Designing a nanobody against a Streptomyces acyl carrier protein

The target is an acyl carrier protein from Streptomyces, possibly a single domain of it: MATTRRETLEDLIHWRRDLPELRAALRRHTGPATVTFTRSHAAAALERTIAGLAIPSQLAAWTQAVHFEEDVDINDNDLDLLTQFLLELSTPELFTPVTLATCQHWLVRLRSTLDG

The starting nanobody, numbered sequentially like the target, is: QVQLQESGGGLVQAGDSLRLSCAASGRTFKLLQVGWFRQAPGKEREFVAGIVLFLDTTHYADFVKGRFTISRDNVKNTVYLQMNSLKPEDTAVYYCAASWGYSRDYSDEDMKYWGQGTQVTVSS

All structures and binding effects described here are predictions, and none has been measured.

Problem. In the starting binder, CDR1 residue L32 rests on target L87 and L94. In CDR3, W100 lies against target F68 and E70, its backbone hydrogen-bonded to H67, and Y102 covers target T91, E93 and L94. What does L32F/W100Q/Y102L do?

Solution. It is expected to reduce affinity greatly, so the start remains the working design. No reliable complex emerges. Losing two aromatic contacts may be responsible, but the mutations cannot be separated here.

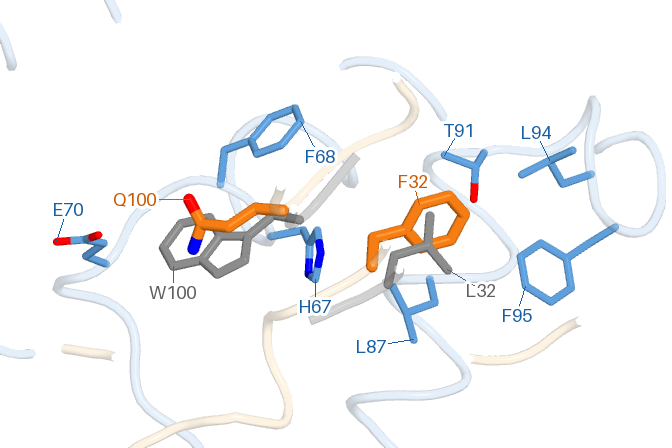
W100Q and L32F near target H67, F68, E70, L87 and L94, with old side chains gray, new ones orange and target residues blue. Each close-up shows one of several predicted models, with close polar atoms joined by dashes; the discussion ignores those that don't recur across predictions.

Problem. Binder R27, in CDR1, forms a salt bridge with target D73, L32 contacts the target leucines, and CDR3 residue G101 grazes target F68. How does R27W/L32A/G101S fare?

Solution. Binding is far less likely, by the model, and the pose is uncertain. Tryptophan cannot replace the charge and alanine offers little hydrophobic surface, so either could contribute.

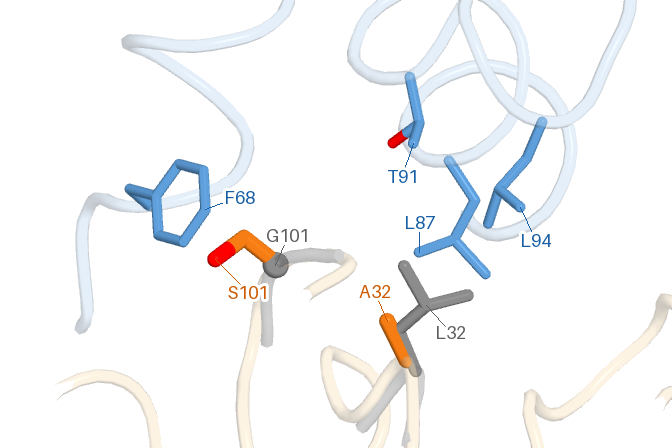
L32A and G101S overlaid on the earlier pose, near target F68, L87, T91 and L94.

Problem. Binder F29, in CDR1, sits against target I74 and L79, F54 in CDR2 has no lasting contact, and Y102 covers target T91, E93 and L94. What follows from F29I/F54M/Y102R?

Solution. A large drop in affinity is expected, with no dependable pose. Replacing the ring at 102 with a flexible, charged chain is one plausible cause.

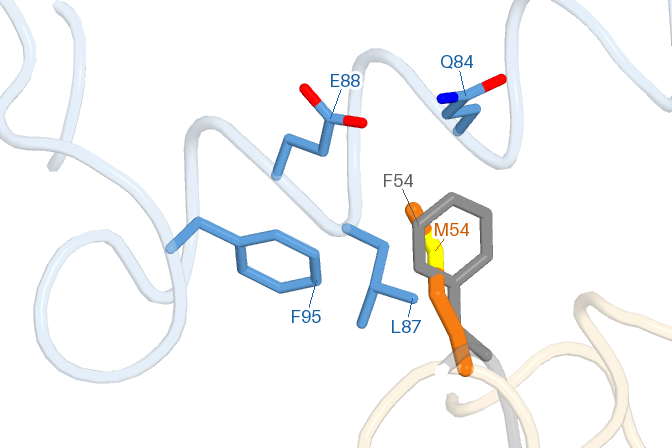
F54M near target Q84, L87, E88 and F95.

Problem. Binder V52, in CDR2, brushes target L94, G101 brushes target F68, and Y113 in CDR3 hydrogen-bonds to target E70. What about V52L/G101D/Y113Q?

Solution. The model makes this design much less likely to bind and cannot place it with confidence. An aspartate may be unwelcome near the acidic target residues E69 and E70, though that is only an inference.

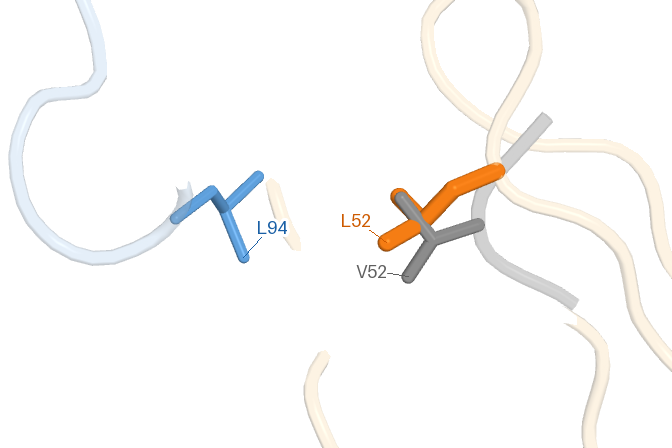
V52L beside target L94.

Problem. The ring of binder F29 contacts target I74 and L79. What happens when F29Y adds a hydroxyl?

Solution. Expected affinity is essentially unchanged, and the working design keeps F29. Tyrosine preserves both contacts and adds a hydrogen bond to target D73, which perhaps only repays the cost of taking these polar groups away from water.

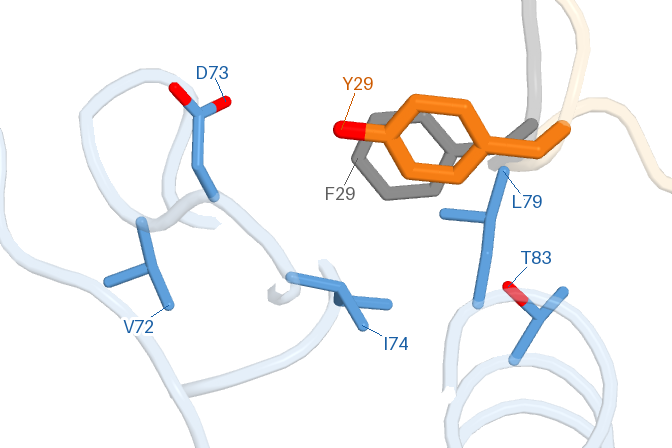
F29Y near target D73, I74 and L79.

Problem. Binder Y102 spans target T91, E93 and L94. What is the effect of Y102L alone?

Solution. This mutation is expected to reduce affinity sharply, and the pose becomes unreliable. Hydrophobicity alone seems insufficient: this partly polar loop probably suits tyrosine's broad ring and hydroxyl. Y102L could by itself explain the first design's result.

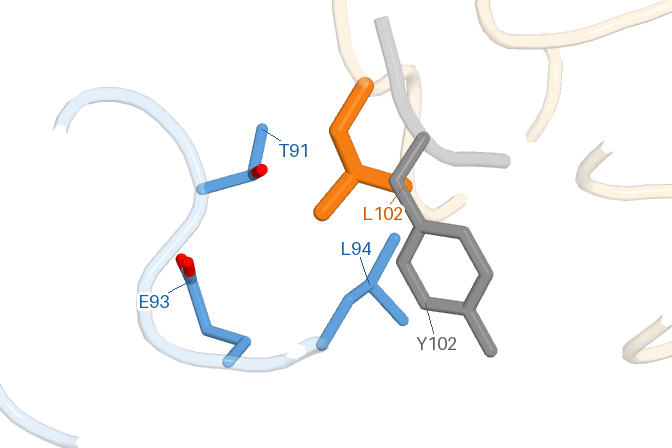
Y102L near target T91, E93 and L94.

Problem. Binder V52 grazes target L94, its CDR2 neighbor L55 rests on target L94 and F95, and Y102 meets the same loop. How does V52I/L55M/Y102M compare?

Solution. It is far less likely to bind, by the model, and has no well-defined pose. This fits a need for tyrosine at 102, although the CDR2 mutations may share the blame.

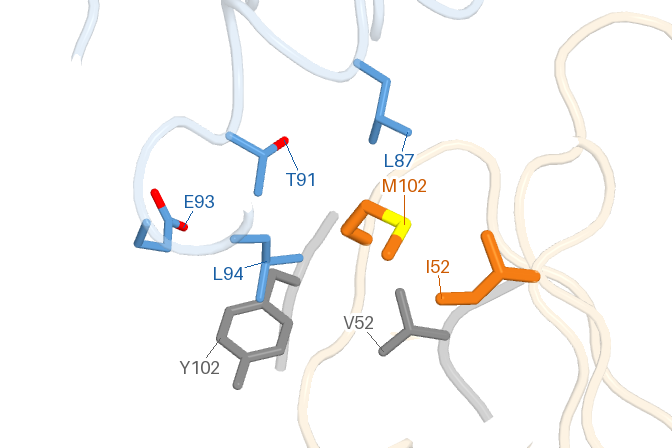
Y102M and V52I near target L87, T91, E93 and L94.

Problem. Binder K30, in CDR1, lies against target H67 and hydrogen-bonds to the backbone of H67 and E69. W100 contacts target H67, F68 and E70, while G101 skims F68. What does K30R/W100A/G101L do?

Solution. Affinity is expected to fall, and the complex is uncertain. Alanine removes a large ring, and arginine may fit the backbone site less well than lysine, but neither effect is isolated.

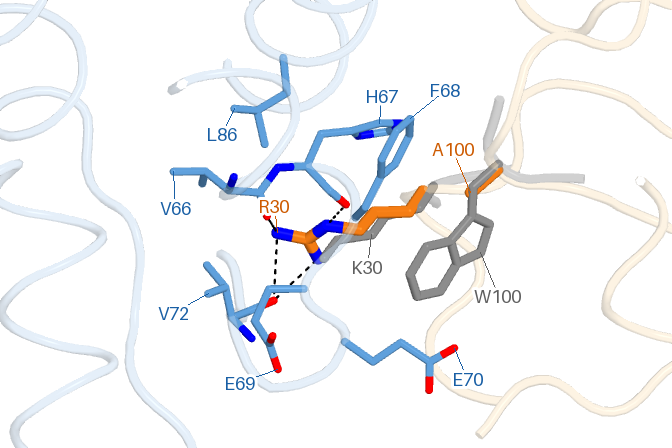
K30R and W100A near target H67, F68, E69 and E70.

Problem. Binder R27 pairs with target D73. What comes of R27G?

Solution. Binding becomes much less likely, by the model, with no trustworthy pose. Glycine removes a positive side chain facing an acidic loop and may also loosen CDR1. Both replacements tried for R27 accompany large predicted losses.

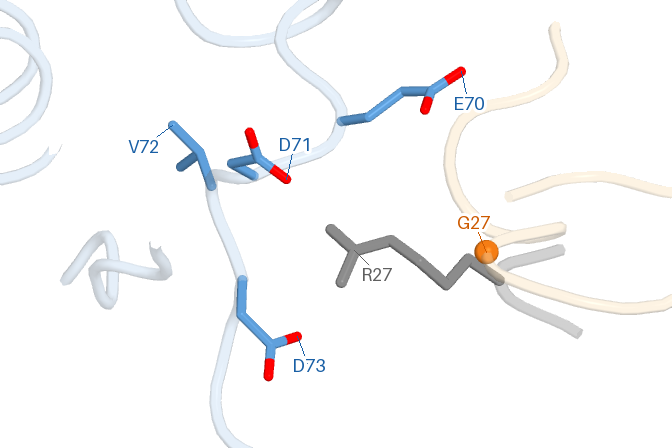
R27G near target E70, D71, V72 and D73.

Problem. Binder W100 lies against target F68 and E70 and bonds to H67 through its backbone. What does W100Y change?

Solution. It is expected to enhance affinity, and this becomes the working design. Tyrosine keeps those contacts and adds a hydrogen bond to target E70, while binder K30 gains a backbone bond to target H67. A ring tipped with a hydroxyl seems well suited to an aromatic residue and a carboxylate side by side.

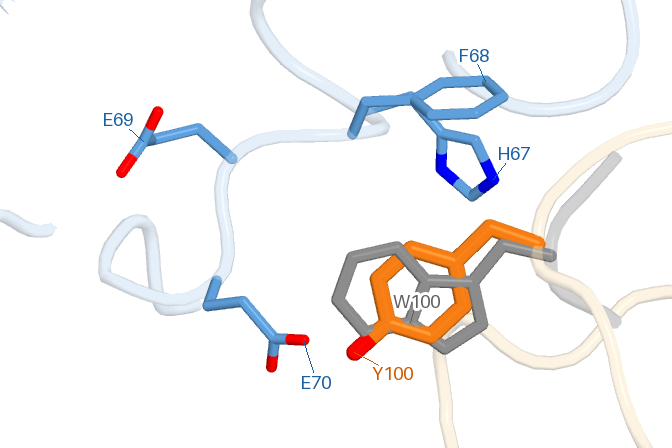
W100Y near target H67, F68, E69 and E70.

Problem. In the working design, binder F54 now touches target L87, and Y102 contacts target E93 and L94. How does F54Y/Y102R fare?

Solution. The model makes binding far less likely and settles on no pose. Arginine might pair with target E93 in principle, but every design lacking Y102 has fared poorly, which points to that loss more than to F54Y.

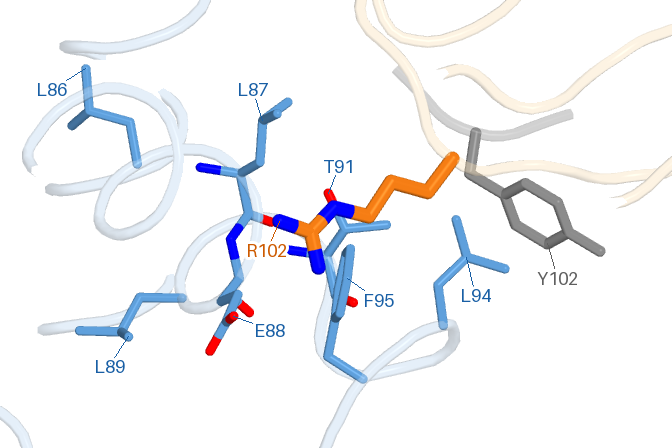
Y102R overlaid on the earlier pose, near target L87, T91, L94 and F95.

Problem. Binder D56, in CDR2, has no persistent contact, Y100 engages target H67, F68 and E70, and K112 in CDR3 only grazes target E70. What is the result of D56G/Y100A/K112R?

Solution. The combination is expected to reduce affinity. G56 makes no lasting contact either, and A100 retains only the backbone bond to target H67. R112 lies against target F68 and E70, bonding to the backbone of the first and forming a salt bridge with the second. Losing the ring at 100 probably outweighs these gains.

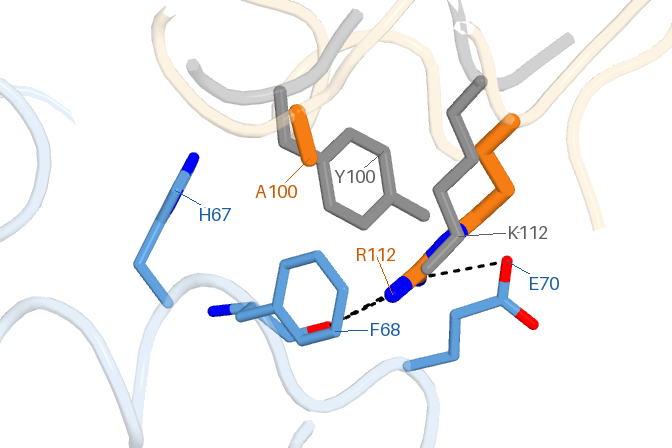
Y100A and K112R near target H67, F68 and E70.

Problem. Binder F54 rests on target L87, and K112 has only a glancing contact with target E70. What does F54W/K112R do?

Solution. This design is more likely to bind, by the model, and becomes the working design. W54 spreads across target T83, L87 and F95, although binder L32 loses contact with target L94. R112 again bonds to the F68 backbone and pairs with E70, now with Y100 in place. Either the larger ring or arginine's extra hydrogen-bond donors could explain the gain.

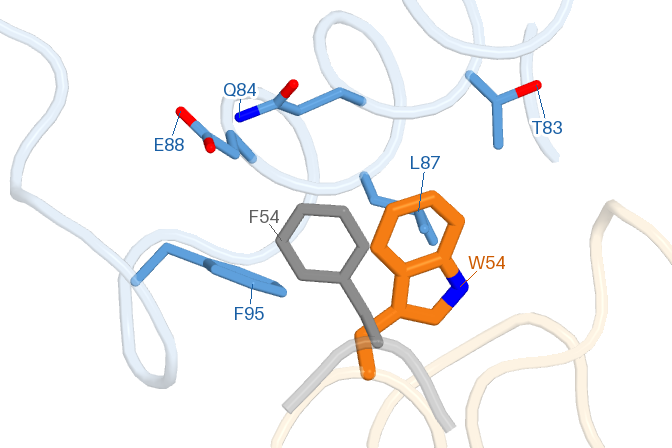
F54W near target T83, L87 and F95.

Problem. Binder F29 now contacts target L79 and T83, L55 lies on target L94 and F95, and G101 skims target F68. What follows from F29L/L55F/G101L?

Solution. Reduced affinity is expected, so the working design stands. L29 and F55 keep their predecessors' partners, L101 rests on target F68, and binder L32 regains target L94. However, binder W54 loses target T83, and Y100 loses its packing and hydrogen bond with target E70. That weakened grip may be the cause.

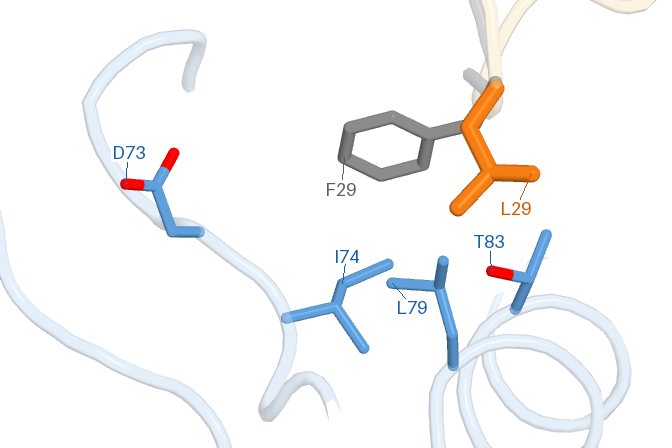
F29L near target I74, L79 and T83.

Problem. Binder L55 contacts target L94 and F95, G101 skims target F68, and Y113 hydrogen-bonds to target E70. How does L55F/G101L/Y113R compare?

Solution. It is expected to enhance affinity, and all three mutations enter the working design. F55 keeps both partners, L101 reaches target Q64 and F68, and R113 forms a salt bridge with target E70. Binder F29 and L32 regain target I74 and L94 respectively, W54 loses target T83, and R112 trades its backbone bond to target F68 for side-chain packing. The preceding design shared L55F/G101L, so the difference lies in adding R113, keeping F29, or both. A second arginine at E70 is an appealing explanation.

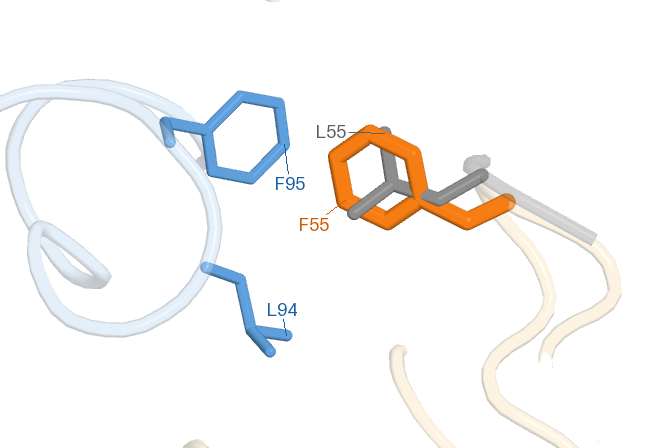
L55F beside target L94 and F95.

Problem. Binder L32 sits against target L94. What happens with L32K?

Solution. Binding is far less likely, by the model, and no convincing pose remains. Lysine probably buries a charge against a hydrophobic patch. Phenylalanine and alanine here also accompanied large predicted losses, though in combinations, so size may matter too.

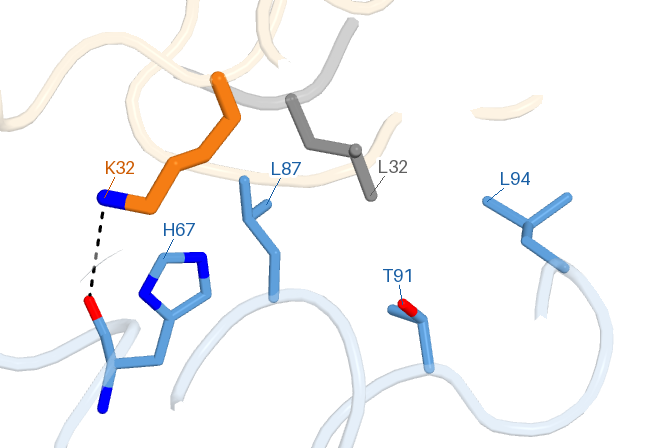
L32K near target H67, L87, T91 and L94.

Problem. Binder F29 contacts target I74 and L79, W54 contacts target Q84, L87 and F95, and T57 in CDR2 has no regular partner. What does F29L/W54V/T57I do?

Solution. Enhanced affinity is expected, and this becomes the working design. L29 shifts to target D80, V54 keeps only target F95, and I57 makes no lasting contact. Binder Q1, in the framework, and R27 gain hydrogen bonds to the backbone of target E70 and V72 respectively, while binder K30 loses one to V72. Smaller side chains may let the nanobody settle differently, but the contacts do not clearly explain the gain, and F29L also appeared in a design that fared worse.

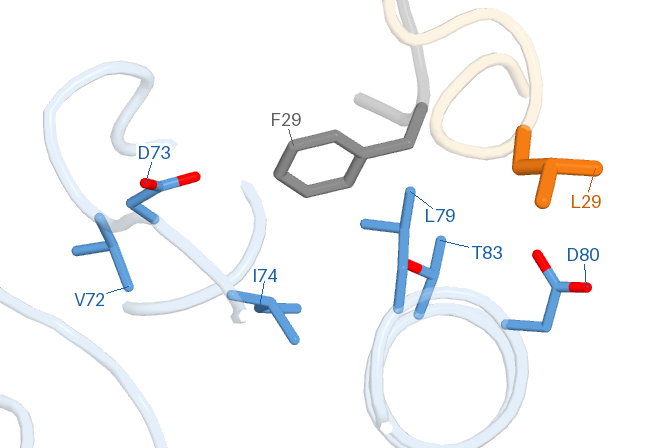
F29L near target I74, L79, D80 and T83.

That design is the best overall. It carries F29L/F54V/L55F/T57I/W100Y/G101L/K112R/Y113R, has a confidently predicted interface, and is much more likely to bind than the start, by the model.

Its sequence is: QVQLQESGGGLVQAGDSLRLSCAASGRTLKLLQVGWFRQAPGKEREFVAGIVLVFDITHYADFVKGRFTISRDNVKNTVYLQMNSLKPEDTAVYYCAASYLYSRDYSDEDMRRWGQGTQVTVSS

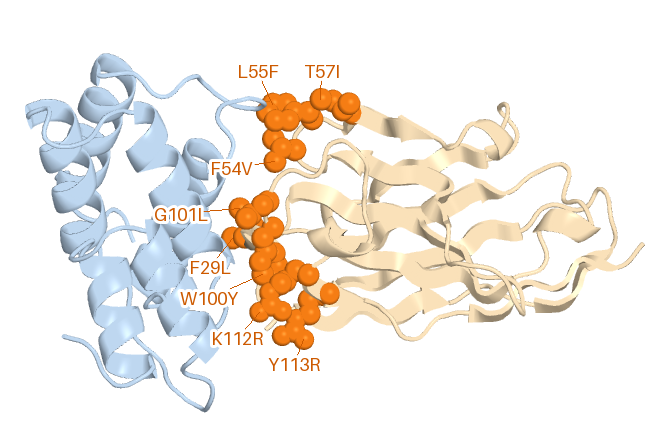
The final complex, with the target pale blue, the binder pale orange and side chains that differ from the start as orange spheres.

The predictions favor a binder that holds two regions of this target. Around target H67 to D73, they favor positive charge and hydrogen-bond donors: R27 facing the acidic loop, K30 bonding to the backbone, and R112 and R113 pairing with target E70. Binder position 100 does best with tyrosine, which meets both target F68 and E70, and leucine fits alongside at 101.

Around target L87, T91, L94 and F95, the predictions favor hydrophobic packing, with leucine at binder position 32, leucine or phenylalanine at 55, and tyrosine at 102, which also reaches target E93. Binder positions 29 and 54 accept hydrophobic side chains of several sizes, depending on their neighbors. The changes to avoid are replacing Y102, stripping the side chain from R27, putting lysine at 32 and, on less direct evidence, removing the ring at 100.